# Fitting a minibinder to a hydrophobic loop and charged strands on IscA

The site on the Fe-S cluster assembly iron-binding protein IscA from Negativicutes posed a problem of mixed chemistry. A greasy patch of leucines and phenylalanine lay beside strands carrying lysines and arginines, so a binder had to cover hydrocarbon without stranding charges away from water.

Target sequence: MNIIIEPDARNYIMKKNKDKAITVTIARRPGGCCGGGCELQLPSVRLGIDPEKVQIYPKAVVEGINVYYVGDVAQRFKTVSVKLEKLLFLKKLIAAGK

Starting minibinder, 92 residues: ELPIELSKENFRIFRKAIHVMRGISPEEVSYEDARNFLREIFSMSDDELYDFFREFLYRAGIIEEDEPVEFDFNEEEMTVENLAIFFGRFLQ

Predicted complex (target, then binder):
């Protein structure tokens, strides 16, 4: 699994989190099917890591960022990219997978 | 009531946003339902906007339940077109 962190996202992580950590999981989102009610399984990212998860999740270090992830992420996606979404009134780290 | 002009493109986006927030099939959402959805948003205080948009991001799978979110609400940016851009970014 390749992990790519865009420069704006890296700067945001370094600035906002003392541990320089992010956590990547699988999120279920509505849509992606006709007829409604179907869910997509996509990568999701948040700043930091729950202390309880530090011992459970595999860890990768990417450009000085501590990336924790659920094992299924590596099995489902060849590449996970992390970028900073700045849209109107929102600033949020966003993950995308291929 | 405020008159709200909705393009077909924006209407389709707001139907999906209503589906995410309420579970209603998009085909059951009328133009007037979408206008009322927008009127509700435009009447919200900053605290109500925070709760509303946080819930949307949670239901859309963008954030976790306990994840803090950074918002900077600006009344000038709260327009029909900007809301369509925002919802459209996070909806499939």
């Amino acid at each position: 699994m390749n992990i790519i962190i865009e420069p704006d996202a890296r700067n945001y992580i370094m600035k906002k989190n003392k541990d320089k950590a992010i956590t990547v999981t699988i999120a279920r989102r509505p849509g992606g099917c006709c007829g409604g009610g179907c869910e997509l399984q996509l990568p999701s990212v948040r700043l930091g890591i729950d202390p309880e998860k530090v011992q459970i999740y595999p860890k990768a270090v990417v450009e000085g960022i501590n990336v924790y992830y659920v094992g299924d992420v590596a099995q489902r996606f060849k590449t996970v990219s992390v970028k900073l979404e700045k849209l109107l009134f929102l600033k949020k780290l966003i993950a995308a997978g291929k | 009531e405020l008159p709200i002009e909705l393009s077909k493109e924006n209407f389709r986006i707001f139907r999906k946003a209503i589906h995410v927030m309420r579970g209603i099939s998009p085909e059951e959402v009328s133009y007037e339902d979408a206008r009322n959805f927008l009127r509700e948003i435009f009447s919200m205080s900053d605290d109500e906007l925070y709760d509303f948009f946080r819930e949307f991001l949670y239901r859309a799978g963008i954030i976790e339940e306990d994840e803090p979110v950074e918002f900077d609400f600006n009344e000038e940016e709260m327009t029909v077109e900007n809301l369509a851009i925002f919802f459209g970014r996070f909806l499939q």

All structures and binding effects described here were predicted by computation, not measured at the bench.

Initially, the binder's helices 3 and 4 gathered hydrophobic side chains around target Phe89 and Leu90. The long loop between those helices joined that cluster and reached target Tyr12, Lys16, Arg29, Arg46 and Lys92. Each variant was built from the running best and compared with it.

## Variant 1: Phe73Met and Arg89Leu

Binder loop residue Phe73 had rested against target Phe89, while Arg89 in helix 4 had touched target Leu87 and formed a salt bridge with Glu85. The variant underperformed in silico and was dropped. It had no reliable binding geometry. Losing either the aromatic ring or the charge pair could have been responsible.

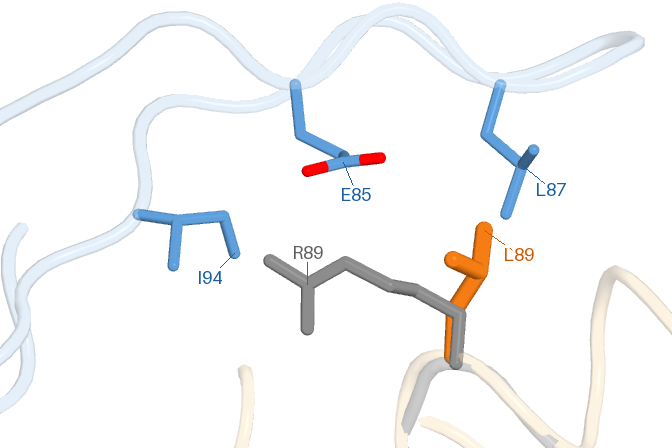
Binder Arg89Leu overlaid on the earlier pose, with the old side chain gray, the new one orange, and target Glu85, Leu87 and Ile94 blue. Dashes in these pictures mark polar contacts in a single prediction; only those that persist from model to model count as bonds in the text.

## Variant 2: Glu70Asp

In the binder's loop, Glu70 had made a hydrogen bond to target Tyr12 and a salt bridge to Lys16. Shortening it was predicted to be helpful, and this variant became the running best. Asp70 kept both interactions and added packing and a backbone-to-backbone hydrogen bond with target Lys91. Having one less methylene probably drew the main chains together while preserving the charge pair.

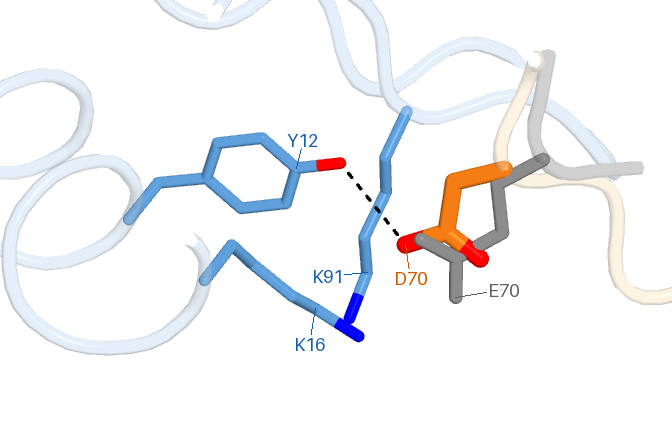
Binder Glu70Asp with target Tyr12, Lys16 and Lys91.

## Variant 3: Ile63His and Ile85Val

Binder loop residue Ile63 had leaned on target Lys92, whereas Ile85 in helix 4 had only grazed target Leu87. The pair was predicted to be very harmful and was discarded. The binder could not be placed with confidence. A polar ring may have fitted poorly against the lysine, although neither mutation was tested alone.

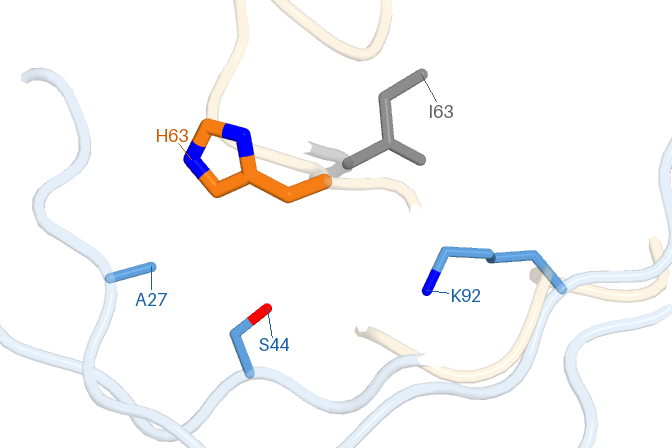
Binder Ile63His overlaid on the earlier pose, near target Ala27, Ser44 and Lys92.

## Variant 4: Phe71Tyr and Arg89His

From the binder's loop, Phe71 had contacted target Phe89 and Leu90; from helix 4, Arg89 had paired with target Glu85 and touched Leu87. This variant underperformed badly in silico, leaving the running best unchanged. No dependable complex emerged. Tyrosine may have pushed a hydroxyl into a nonpolar cluster, and the shorter, mostly neutral histidine would struggle to keep the salt bridge.

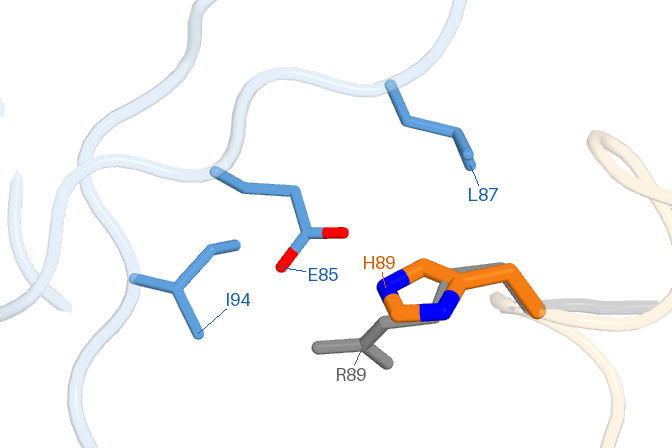
Binder Arg89His superimposed on the earlier pose, beside target Glu85, Leu87 and Ile94.

## Variant 5: Arg12Glu and Asp70Glu

Binder Arg12 in helix 1 had lacked any lasting target contact, while loop residue Asp70 had engaged target Tyr12, Lys16 and Lys91. The combination was predicted to be harmful and was not kept. Glu70 retained the Lys16 salt bridge and Lys91 backbone bond but lost the Tyr12 hydrogen bond and Lys91 packing. As in the starting design, glutamate seemed unable to satisfy all three partners, though the charge reversal in helix 1 may also have mattered.

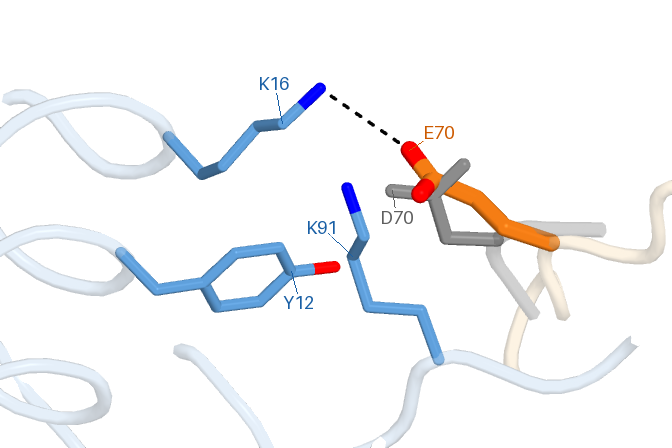
Binder Asp70Glu with target Tyr12, Lys16 and Lys91.

## Variant 6: Phe53Arg

Phe53, in the binder's helix 3, had lain against target Phe89. With arginine there, the design underperformed by a wide margin in silico and was rejected. Its placement on the target was uncertain. The likely cost was trading a ring in the hydrophobic cluster for a charge that prefers water.

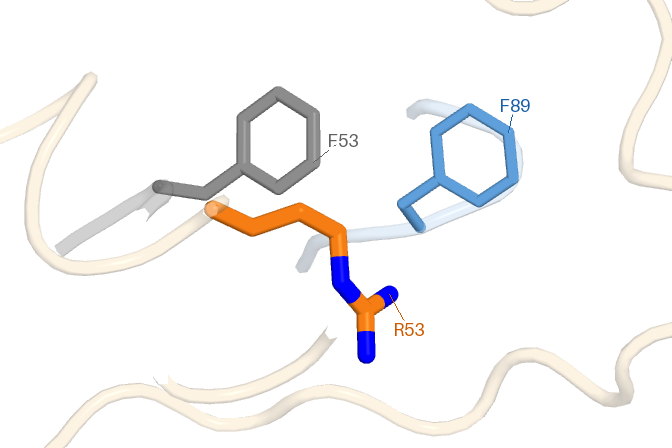
Binder Phe53Arg beside target Phe89.

## Variant 7: Phe90Asp and Gln92Ile

Binder Phe90 in helix 4 had covered target Leu90, and the terminal Gln92 had touched target Pro30 and Gly31. These mutations were predicted to be severely harmful, so neither was retained. No trustworthy contacts could be assigned. A carboxylate facing leucine was a plausible cause, but its effect was not isolated.

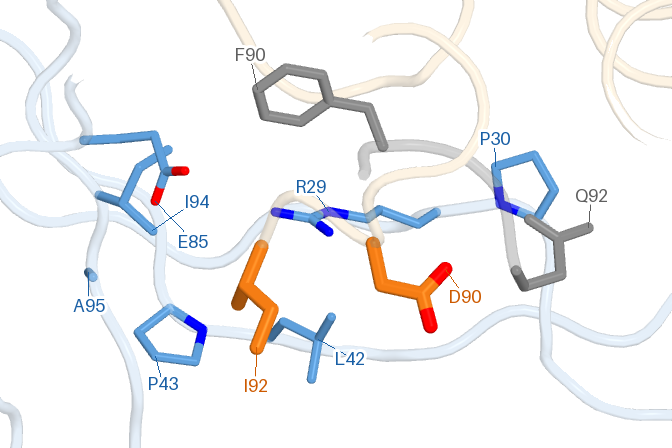
Binder Gln92Ile and Phe90Asp overlaid on the earlier pose, among target residues including Arg29, Pro30, Glu85 and Ile94.

## Variant 8: Asp70Gln and Phe73Val

Within the binder's loop, Asp70 had linked target Tyr12, Lys16 and Lys91, and Phe73 had met target Phe89. The variant greatly underperformed in silico and was set aside. Its bound arrangement remained unresolved. Glutamine removed the charge facing Lys16 and valine offered less surface to Phe89, so both may have contributed.

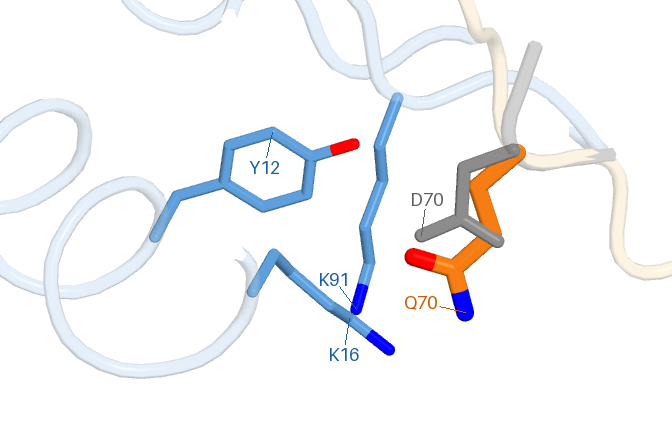
Binder Asp70Gln with target Tyr12, Lys16 and Lys91.

## Variant 9: Phe73Leu and Leu83Pro

Binder loop residue Phe73 had pressed against target Phe89, which Leu83 in helix 4 had only brushed. The pair was predicted to be highly harmful, and the running best stood. Modelling gave no convincing complex. Proline, lacking a backbone NH, may have disrupted the helix, compounding the loss of an aromatic contact.

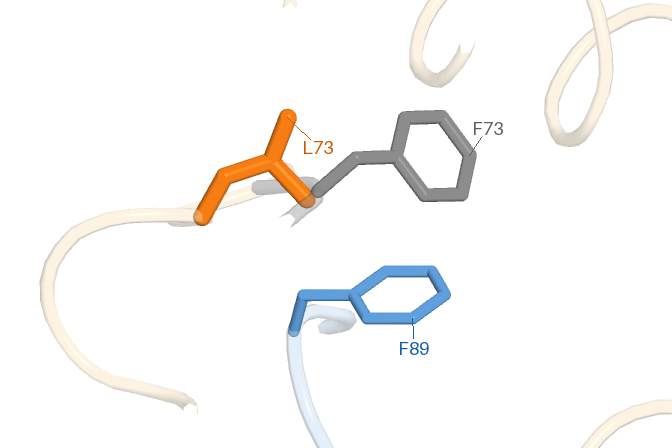
Binder Phe73Leu beside target Phe89.

## Variant 10: Ile62Glu and Asp72Asn

In the binder's loop, Ile62 had packed against target Arg29 and Lys92, and Asp72 had shared a main-chain hydrogen bond with target Phe89. This variant outperformed the running best in silico and replaced it. Glu62 formed a salt bridge with Arg29 and a backbone hydrogen bond to Lys92, while Asn72 preserved the bond to Phe89. The new interactions plausibly outweighed a lost salt bridge between binder Glu67 and target Lys92, though credit belonged to the pair.

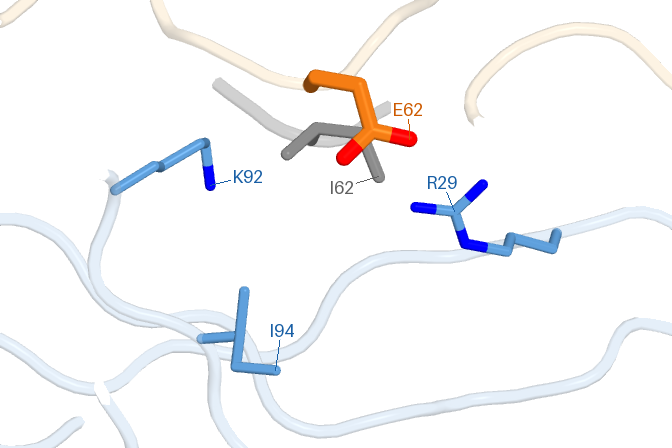
Binder Ile62Glu with target Arg29, Lys92 and Ile94.

## Variant 11: Asn72Val and Leu83Asn

Binder loop residue Asn72 had bonded to the backbone of target Phe89, a residue that Leu83 in helix 4 had scarcely reached. In silico, the variant underperformed heavily and went no further. It lacked a well-defined position on the target. Branched valine may have strained the loop, or polar asparagine may have loosened the binder's own packing.

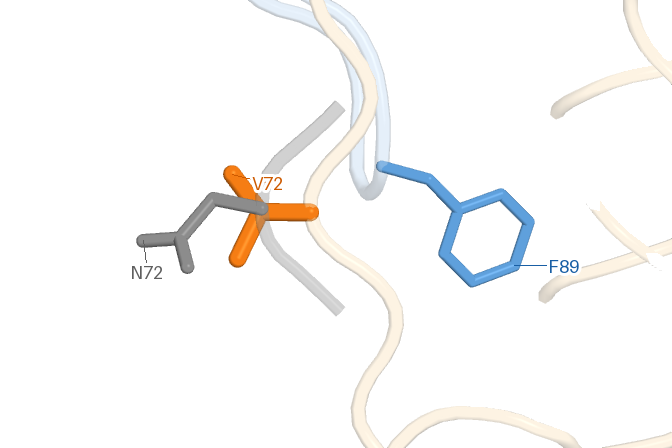
Binder Asn72Val beside target Phe89.

## Variant 12: Phe86Leu

Phe86 in the binder's helix 4 had spanned target Leu87, Leu88, Phe89 and Leu90. Leucine was predicted to be harmful, so phenylalanine stayed. Leu86 reached only Leu88 and Phe89, and binder Phe90 lost a contact with target Leu87. A new salt bridge from binder Glu62 to target Lys92 apparently could not offset the reduced hydrophobic coverage.

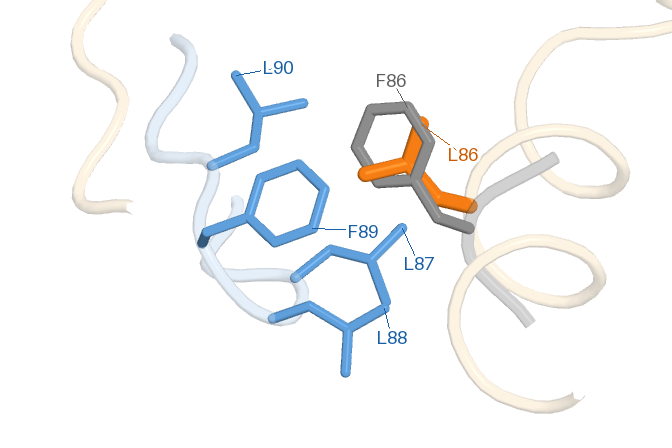
Binder Phe86Leu with target Leu87, Leu88, Phe89 and Leu90.

## Variant 13: Glu67Leu

Binder loop residue Glu67 had rested on target Arg46, with no salt bridge at this stage. The mutation was predicted to be strongly harmful and was discarded. New contacts could not be read reliably. Even without a direct pairing, the acid may have complemented this positively charged surface or kept the loop hydrated.

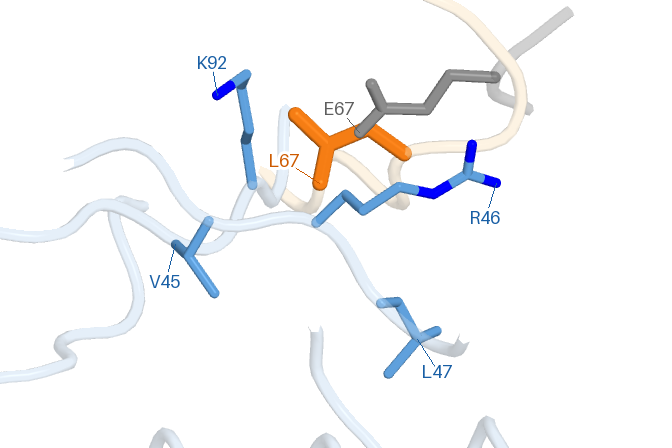
Binder Glu67Leu overlaid on the earlier pose, near target Val45, Arg46, Leu47 and Lys92.

## Variant 14: Glu62Trp and Ile63Thr

In the binder's loop, Glu62 had made a salt bridge with target Arg29 and a backbone hydrogen bond to Lys92, which binder Ile63 had also touched. The variant outperformed by a large margin in silico and became the running best.

Trp62 kept the backbone bond and lay against target Arg29 and Ile94, while Thr63 still contacted Lys92. Binder Gly61 gained a backbone hydrogen bond to Arg29, and binder Glu67 recovered its Lys92 salt bridge. Meanwhile, binder Phe86 lost contact with target Leu87 and Leu88, as did binder Phe90 with Leu87. The broad indole probably suited both arginine's flat charged group and isoleucine's hydrocarbon, but threonine's share could not be separated.

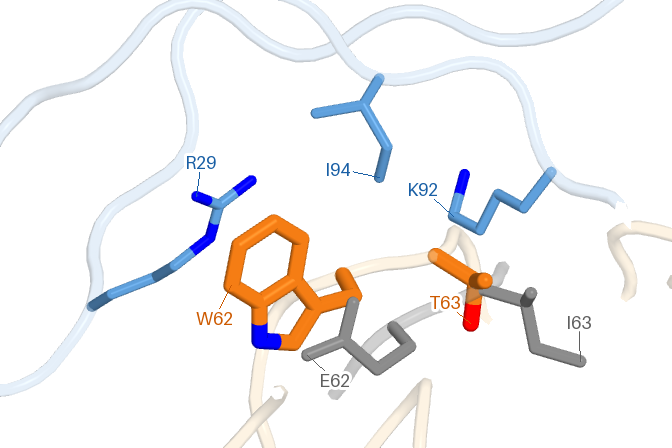
Binder Glu62Trp and Ile63Thr with target Arg29, Lys92 and Ile94.

## Variant 15: Glu67Met

Glu67 in the binder's loop had now both touched target Arg46 and paired with Lys92. The methionine variant underperformed sharply in silico and was dropped. No credible binding mode was found. Since flexible methionine fared as poorly as branched leucine, charge seemed to matter more here than shape.

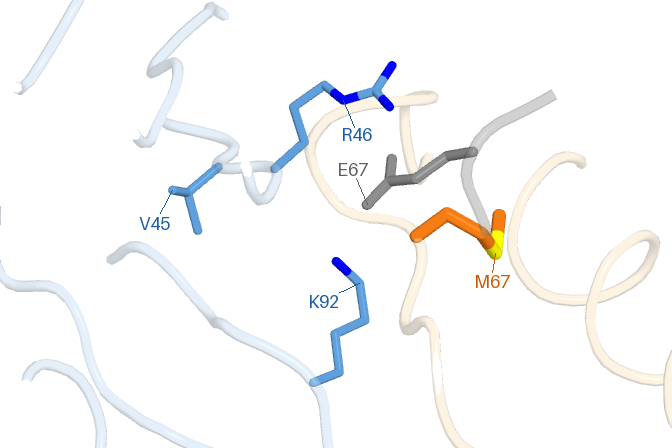
Binder Glu67Met superimposed on the earlier pose, near target Val45, Arg46 and Lys92.

## Variant 16: Glu77Ser and Gln92Leu

Binder loop residue Glu77 had contacted target Leu88, and the terminal Gln92 had sat against target Pro30. The pair was predicted to be harmless but offered no clear gain, so the running best remained. Ser77 only skimmed target Phe89, Leu92 met target Arg29, and binder Asp66 gained a salt bridge with target Arg46. These peripheral contacts appeared exchangeable.

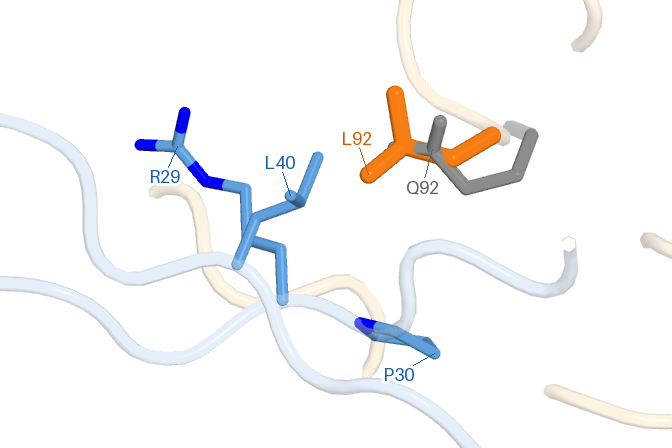
Binder Gln92Leu with target Arg29, Pro30 and Leu40.

## Ile62Trp, Ile63Thr, Glu70Asp and Asp72Asn together

The overall best was variant 14, which carried these four mutations. It far outperformed the starting design in silico, with a confidently predicted interface.

Final sequence: ELPIELSKENFRIFRKAIHVMRGISPEEVSYEDARNFLREIFSMSDDELYDFFREFLYRAGWTEEDEPVDFNFNEEEMTVENLAIFFGRFLQ

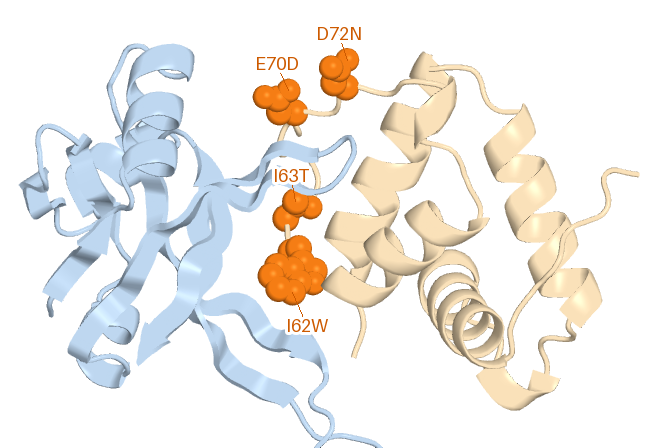
The whole final complex, with the target pale blue, the binder pale orange, and side chains that differ from the start as orange spheres.

The predictions favored a hydrophobic cradle for target Phe89 and Leu90, built from binder Phe53, Phe71, Phe73, Phe86 and Phe90 with Leu57, Met78 and Leu83. Single mutations supported phenylalanine at positions 53 and 86, while evidence for the other rings came from paired changes.

Around that cradle, they favored a short acid at binder position 70 for target Tyr12, Lys16 and Lys91, and glutamate at 67 for target Arg46 and Lys92. Near target Arg29 and Ile94, binder Trp62 with Thr63 was preferred even over a salt bridge. The best model also retained charge pairs from binder Glu64 and Arg89 to target Arg46 and Glu85, respectively, and a backbone bond from binder position 72 that either aspartate or asparagine could supply.

Binder positions 77 and 92 appeared to leave room for change. The predictions argued against putting charge into the cradle, shrinking its rings or replacing Glu67 with a nonpolar residue and, less certainly, against histidine at 63, proline in helix 4 or giving up Arg89.